Editing an antibody against a Paenibacillus helix-turn-helix protein

The target is a helix-turn-helix domain-containing protein from Paenibacillus: MQTDIGQPELQSLLLLMYRNFPDVVNIDQLCVMLGNISTKTAYKLLQAERIQHFKIGRIYKIPKIYIIEYLATVINGTSPSSFHTLPH

The starting antibody Fv, numbered sequentially along its heavy (H:) and light (L:) chains, with target residues left unprefixed: VH: EVKLVESGGGLVQPGGSRKLSCAASGFTFDDYNMAWVRQAPGKGPEWVAFIGYDGSAKYYADTVTGRFTISRENAKNTLYLEMSSLRSEDTAMYYCARKLGFSGLRGPLDYWGQGTSVTVSS VL: DVVMTQTPLSLPVSLGDQASISCRSSQSLLFFFGTNYLHWYLQKPGQSPKLLIYKASNRFSGVPDRFSGSGSGTDFTLKISRVEAEDLGVYFCSQTLYSPWTFGGGTKLEIK

In silico complex, binder last:
């Protein structure tokens, strides 16, 4: 179910909140951005395809825009996923 | 040249089982998320299952959950779909497809195989 | 599930005509950073679907520039500026924003 807050307003708020992070982050920065979660939890999110990313060699590179998209789905409850068919 | 070749279809009785294979070539297989999509005669495509590039993420349509299992062998560049408890409504052409982009759930299927036919009939 | 409704179901054309195919989704497909997760495929007779347009307006590699996609939110259009014989077949729209991913029922482009 989508919320009343529009995508542009939430997008702007999250961009402002994270303005001091680079446009592409590493795993440690992702952990900080998601509230100081563990690297194990961060890797699980990436491996479940919950956060879009790419790799250079074996190193995860996570564009900030995809982190913001993930957060928007969590905050809005506009999950593009049904818990019956999408990753845990 | 990206190439996906499905095999393992055929005629099967209701309640039966089948294992489909998809041989991939022309790209780095373990960089790509993959899907199975089926198409009943005269109908639009229906997504069946998704698997992440390292095999960790696996997702299924409600219509097949508990009966179908997606898997991959990256060392062999091969995607699989194990189907059990087959029903007449599972009759379709089954396509192996690659998701555009390195990661993520969202995005189109940029290359499809030719398909393998599964017919569930008594 | 997000329902994808295509119109028309059948579109008879003469070669060289312009063609326009509509796709409407039951929910907005517009997501962050202006991205619409709406895609177009062509399935020629006896073949598997082939990707034409992704994210509403981006032509996939090798797709002729006579194909263009437009629209946003819930209303999308595929246009073919000059229909050629190889363009005949069934066109499907598809969304990948919400699970399950869903496809339209198809629009058959055929000779008048």
């Amino acid at each position: 179910m989508q919320t009343d807050i529009g995508q542009p307003e939430l997008q702007s708020l999250l961009l402002l909140m994270y303005r001091n992070f680079p446009d592409v982050v590493n795993i440690d920065q992702l952990c900080v951005m998601l509230g100081n979660i563990s690297t194990k939890t961060a890797y699980k999110l990436l491996q479940a395809e919950r956060i879009q990313h790419f790799k250079i060699g074996r190193i995860y590179k996570i564009p900030k825009i995809y982190i913001i998209e993930y957060l928007a789905t969590v905050i809005n409850g506009t999950s593009p996923s049904s818990f019956h068919t999408l990753p845990h | 040249e990206v190439k996906l070749v499905e095999s393992g279809g055929g005629l099967v009785q209701p309640g039966g089982s089948r294992k489909l294979s998809c041989a991939a070539s022309g790209f780095t297989f373990d960089d790509y998320n993959m899907a199975w999509v089926r198409q009943a005669p005269g109908k639009g495509p229906e997504w069946v299952a998704f698997i992440g590039y390292d095999g960790s993420a696996k997702y299924y349509a409600d219509t097949v959950t508990g009966r179908f299992t997606i898997s991959r062998e990256n060392a062999k560049n091969t995607l699989y779909l194990e189907m059990s408890s087959l029903r007449s409504e599972d009759t379709a052409m089954y396509y192996c497809a690659r998701k555009l982009g390195f990661s993520g759930l969202r995005g189109p299927l940029d290359y499809w195989g030719q398909g393998t036919s599964v017919t569930v009939s008594s | 599930d997000v329902v994808m409704t295509q119109t028309p179901l059948s579109l008879p054309v003469s070669l060289g005509d312009q063609a326009s195919i509509s796709c409407r989704s039951s929910q907005s497909l517009l997501f962050f950073f202006g991205t619409n997760y709406l895609h177009w495929y062509l399935q020629k007779p006896g073949q598997s679907p082939k990707l034409l347009i992704y994210k509403a307006s981006n032509r996939f590699s090798g797709v002729p520039d006579r194909f263009s996609g437009s629209g946003s939110g819930t209303d999308f259009t595929l246009k073919i500026s000059r229909v050629e014989a190889e363009d005949l077949g069934v066109y499907f729209c598809s969304q990948t924003l919400y699970s399950p991913w869903t496809f339209g029922g198809g629009t058959k482009l055929e000779i008048k």

All structures and binding effects here are model predictions, so experiments might show something different.

The first round changes H:Phe50 to Arg in CDR-H2, and the edit is predicted to be harmful. The phenylalanine ring rests against Glu49, in a target loop. Arginine might seem a natural partner for that acidic residue, but it forms no salt bridge and only grazes Ser82. H:Phe102 also loses touch with His53 and Lys55. The ring's packing appears to be worth more here than a positive charge, and the starting sequence remains the working design.

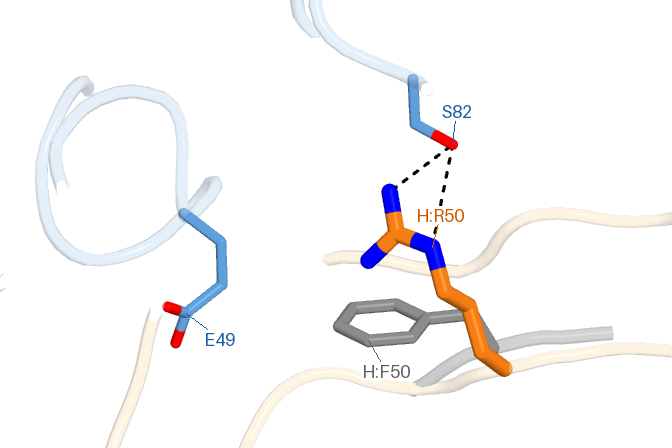
H:Phe50 to Arg, with the old side chain in gray, the new one in orange and the target's Glu49 and Ser82 in blue. In every panel, a dashed line is a polar contact in that particular model; the text goes by what most predictions agree on, which may be fewer bonds.

Next comes L:Leu97 to Val in CDR-L3, which is predicted to be harmless. Leucine leans on the target's Pro80, while the shorter valine makes no lasting contact, and L:Phe33 comes away from Glu69. These contacts seem dispensable, but the edit offers no gain and is set aside.

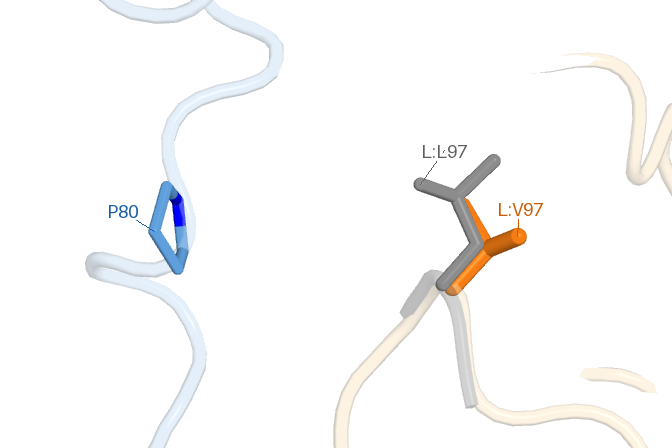
L:Leu97 to Val, shown with the target's Pro80.

Changing H:Gly52 to Phe in CDR-H2 is expected to hurt badly. The glycine sits just within reach of Glu49, and with phenylalanine in its place the antibody has no reliable predicted placement on the target. There are no new contacts to inspect, but a likely explanation is that the ring needs room this spot does not have. Glycine stays.

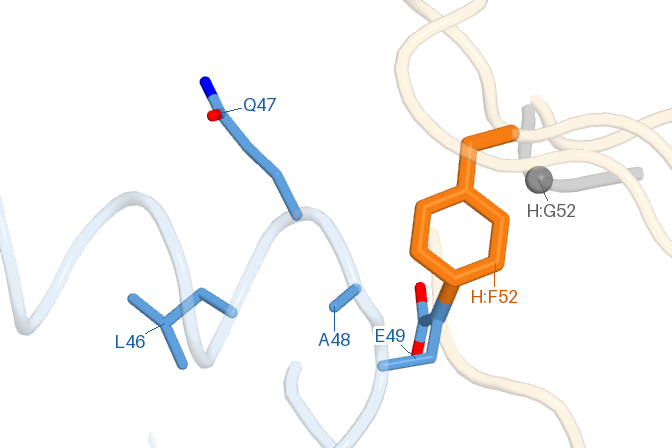
H:Gly52 to Phe, near the target's Leu46, Gln47, Ala48 and Glu49.

In round four, H:Asn33 to Arg in CDR-H1 is predicted to be helpful. Asparagine offers Glu49 a hydrogen bond. Arginine lies against that glutamate, forms a salt bridge with it, and reaches on to hydrogen bond with both the backbone and side chain of His53. Its length and charge plausibly let it tie these loop residues together.

The neighbors adjust as well. H:Asp31 gains a hydrogen bond to the Gly57 backbone, H:Phe102 trades His53 and Lys55 for Ile56, and a backbone hydrogen bond to Gln52 passes from H:Ser103 to H:Leu105. H:Arg33 joins the working design.

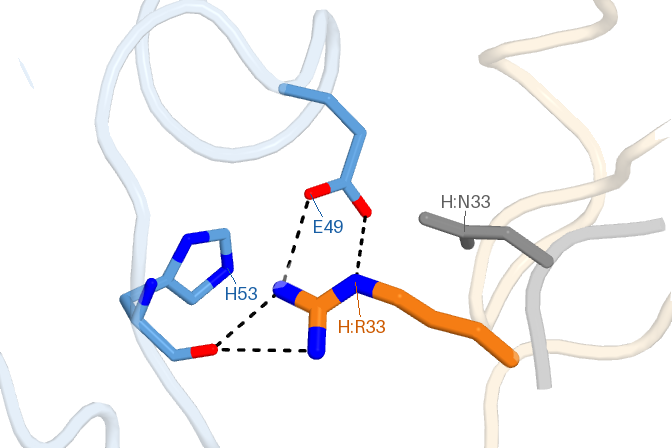
H:Asn33 to Arg, with the target's Glu49 and His53.

H:Phe102 to Leu, in CDR-H3, is expected to make little difference. Both side chains nestle against Phe54 and Ile56 on a target strand, which suggests that this hydrophobic contact does not need an aromatic ring. Elsewhere, H:Asp31 gains a hydrogen bond to the Arg58 backbone and L:Phe32 meets Glu69, while H:Leu105 loses Phe83. The working design keeps its phenylalanine.

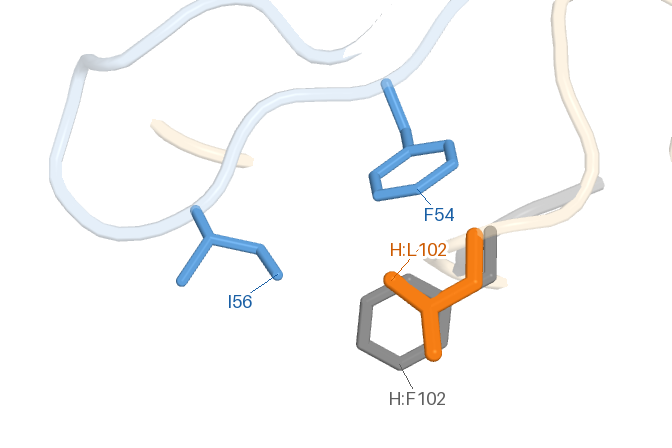
H:Phe102 to Leu, beside the target's Phe54 and Ile56.

Round six tries H:Asp31 to Ala in CDR-H1, an edit predicted to be harmless. The aspartate's hydrogen bond to the Gly57 backbone disappears, and alanine finds no consistent partner, though L:Phe32 picks up Glu69. Water may readily replace such a polar contact, which would explain the lack of a penalty. The edit is not carried forward.

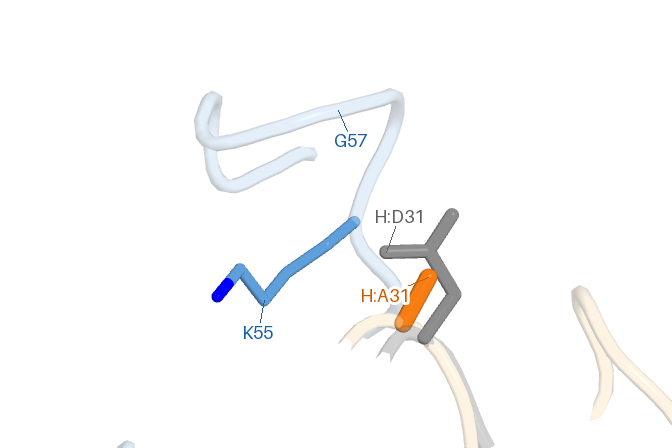
H:Asp31 to Ala, with the target's Lys55 and Gly57.

H:Arg33 to Gly is expected to hurt. Removing the side chain removes the salt bridge to Glu49 and the hydrogen bonds to His53, and the antibody settles in a different position. H:Tyr53 now engages Glu49 and H:Ser103 bonds to the His53 backbone, but H:Phe50 leaves Glu49, H:Asp31 leaves Gly57 and H:Phe102 leaves Ile56. The arginine seems to hold the surrounding interface in register, and it stays.

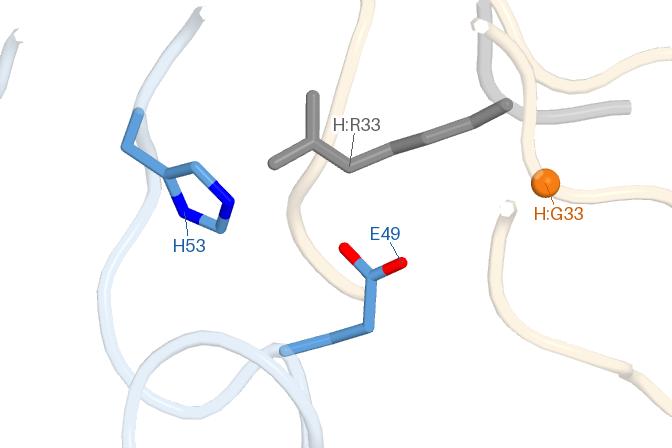
H:Arg33 to Gly, shown with the target's Glu49 and His53.

For H:Lys58 to Gln in CDR-H2, the predicted effect is neutral. Lysine only brushes His84, Thr85 and Leu86 near the end of the target chain, and glutamine is just as loosely associated with Pro87. H:Trp47 loses its contact with Phe83 at no apparent cost. This position looks peripheral, and the working design is unchanged.

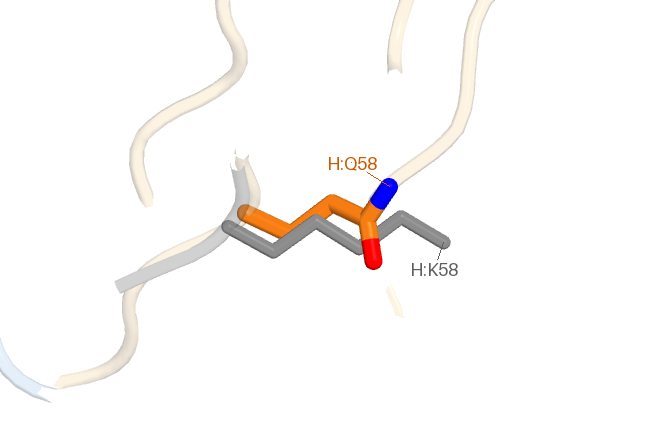
H:Lys58 to Gln, with no target residue near enough to be drawn.

In round nine, H:Gly104 to Ser in CDR-H3 is predicted to be harmful. Glycine makes only glancing contact with Gln52 and His53, whereas serine presses against Gln52 and hydrogen bonds to it. However, the backbones of H:Leu105 and H:Arg106 both lose their hydrogen bonds to that same glutamine, and H:Tyr53 no longer rests on His53. Glycine probably permits a loop shape that presents the backbone to Gln52, so one new bond can displace a better arrangement. The edit is dropped.

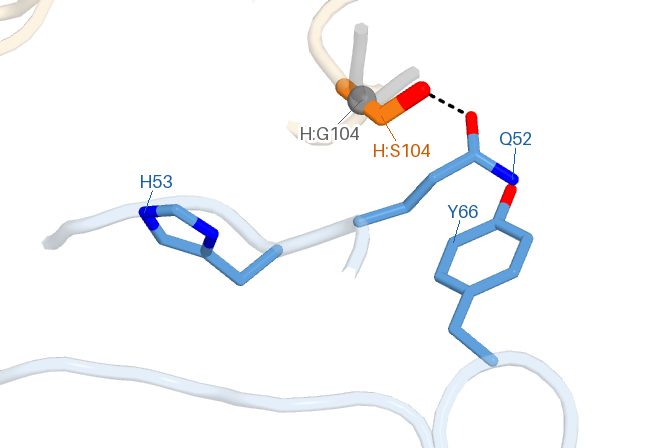
H:Gly104 to Ser, with the target's Gln52, His53 and Tyr66.

Back in CDR-L3, L:Leu97 to Asn is expected to hurt. Asparagine gives up the Pro80 contact, but so did valine without penalty, so that loss alone is an unlikely cause. This time H:Trp47 and L:Trp101 also part from the target's Phe83, while L:Phe32 gains Glu69. A polar side chain may unsettle this hydrophobic neighborhood in a way valine does not, although the two were tried in different working designs. Leucine is retained.

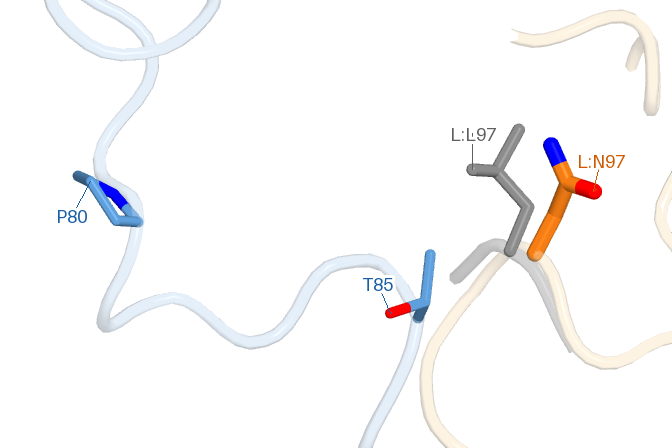
L:Leu97 to Asn, near the target's Pro80 and Thr85.

Next door, L:Tyr98 to Phe is predicted to be harmless. Either ring sits against Pro80, a common pairing for aromatic residues and proline, and L:Phe32 again gains Glu69. The tyrosine hydroxyl appears to contribute little, but removing it brings no advantage and the edit is left out.

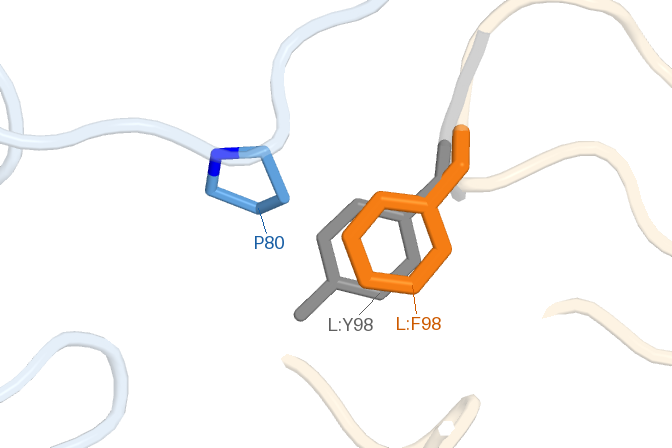
L:Tyr98 to Phe, beside the target's Pro80.

Round twelve changes H:Phe102 to Val, which is expected to help. Valine keeps the contact with Phe54 and lets go of Ile56. The gains appear in CDR-H1, where H:Asp30 now lies against Arg58, and H:Asp31 meets Lys55 and hydrogen bonds to the Arg58 backbone. Leucine also allowed that hydrogen bond without an overall benefit, so the closer fit of both aspartates may be what matters. Perhaps the more compact valine lets CDR-H1 approach this basic stretch of the target. H:Val102 enters the working design.

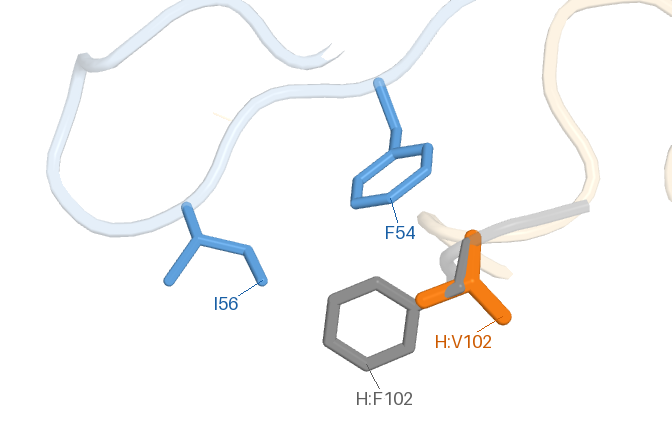
H:Phe102 to Val, with the target's Phe54 and Ile56.

H:Gly52 to Trp is predicted to be very harmful. As with phenylalanine, the glycine's light touch on Glu49 gives way to a complex that cannot be modelled with confidence. Both results fit a site too cramped for a large ring, though neither says whether a small side chain would be tolerated. Glycine is kept.

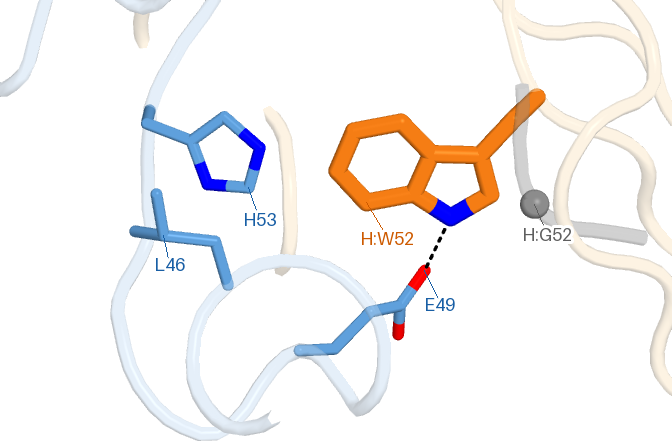
H:Gly52 to Trp, near the target's Leu46, Glu49 and His53.

In CDR-L1, L:Phe32 to Leu is expected to hurt a great deal. The phenylalanine spans Gln7, Gln11, Glu69 and Ala72, helical residues from distant parts of the target sequence. Leucine retains only Glu69 and turns to Ile5, which L:Phe31 also picks up, while H:Asp30 loses Arg58. A broad, flat ring seems necessary to cover this patch, so the substitution tolerated at H:102 does not transfer here. The edit is rejected.

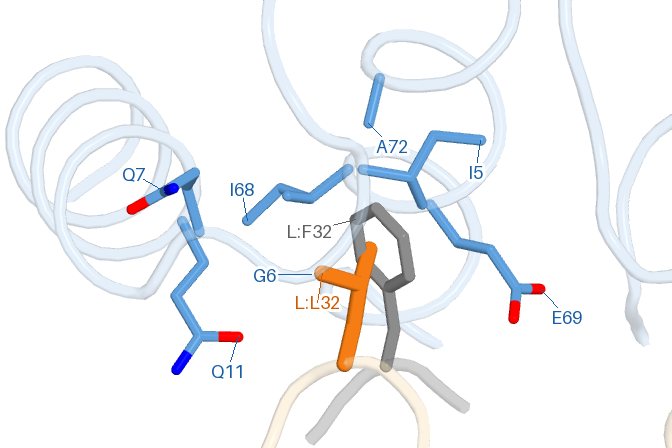
L:Phe32 to Leu, with the target's Ile5, Gly6, Gln7, Gln11, Ile68, Glu69 and Ala72.

H:Ser103 to Asn, in CDR-H3, is expected to neither help nor hurt. Both small polar side chains merely skim Gln52 and Tyr66. L:Lys55 loses its hydrogen bond to Tyr66, with no clear consequence, and serine stays.

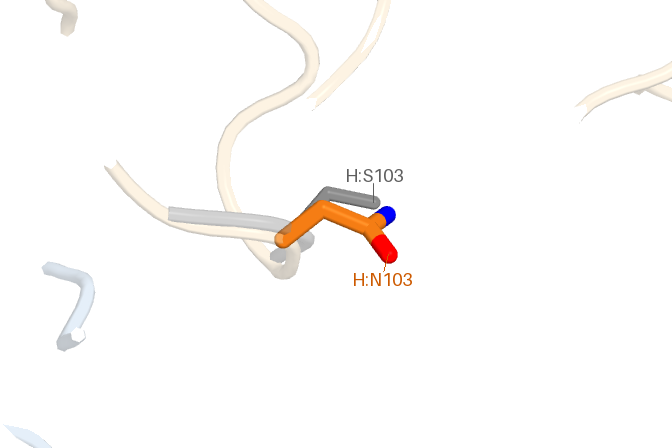
H:Ser103 to Asn, with no target residue close enough to appear.

The best design overall carries H:Asn33 to Arg and H:Phe102 to Val. It is predicted to be far better than the start, although its modelled interface is only moderately certain.

Its sequence is: VH: EVKLVESGGGLVQPGGSRKLSCAASGFTFDDYRMAWVRQAPGKGPEWVAFIGYDGSAKYYADTVTGRFTISRENAKNTLYLEMSSLRSEDTAMYYCARKLGVSGLRGPLDYWGQGTSVTVSS VL: DVVMTQTPLSLPVSLGDQASISCRSSQSLLFFFGTNYLHWYLQKPGQSPKLLIYKASNRFSGVPDRFSGSGSGTDFTLKISRVEAEDLGVYFCSQTLYSPWTFGGGTKLEIK

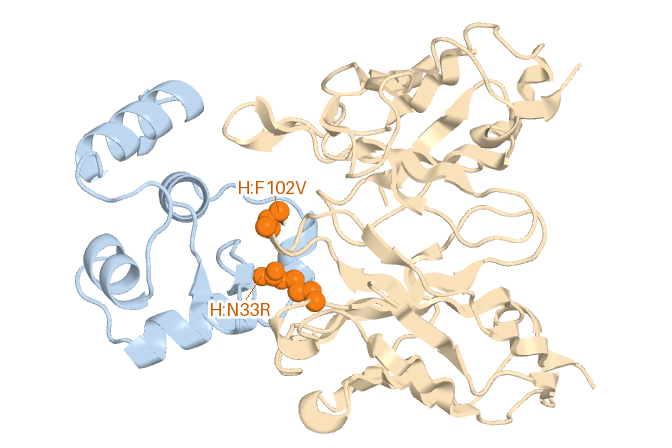
The whole final complex, with the target in pale blue, the antibody in pale orange and the side chains that differ from the start as orange spheres.

Against this target, the predictions favor a binder that grips the region from Glu49 to Arg58 with its heavy chain and covers the helices with its light chain. Glu49 is best served by an arginine at H:33, which also reaches His53, and by the ring of H:Phe50. Phe54 suits a compact hydrophobic residue at H:102, with valine preferred to leucine or phenylalanine, alongside CDR-H1 aspartates that meet Lys55 and Arg58. The patch formed by Gln7, Gln11, Glu69 and Ala72 favors phenylalanine at L:32, and near Pro80 the predictions accept leucine or valine at L:97 and either tyrosine or phenylalanine at L:98.

The edits tried at H:31, H:58 and H:103 have little predicted effect. The predictions argue against arginine at H:50, losing the side chain at H:33, asparagine at L:97, and serine at H:104, where glycine preserves the backbone bonds to Gln52. They weigh most heavily against a bulky ring in place of H:Gly52 and against trading the ring at L:32 for leucine.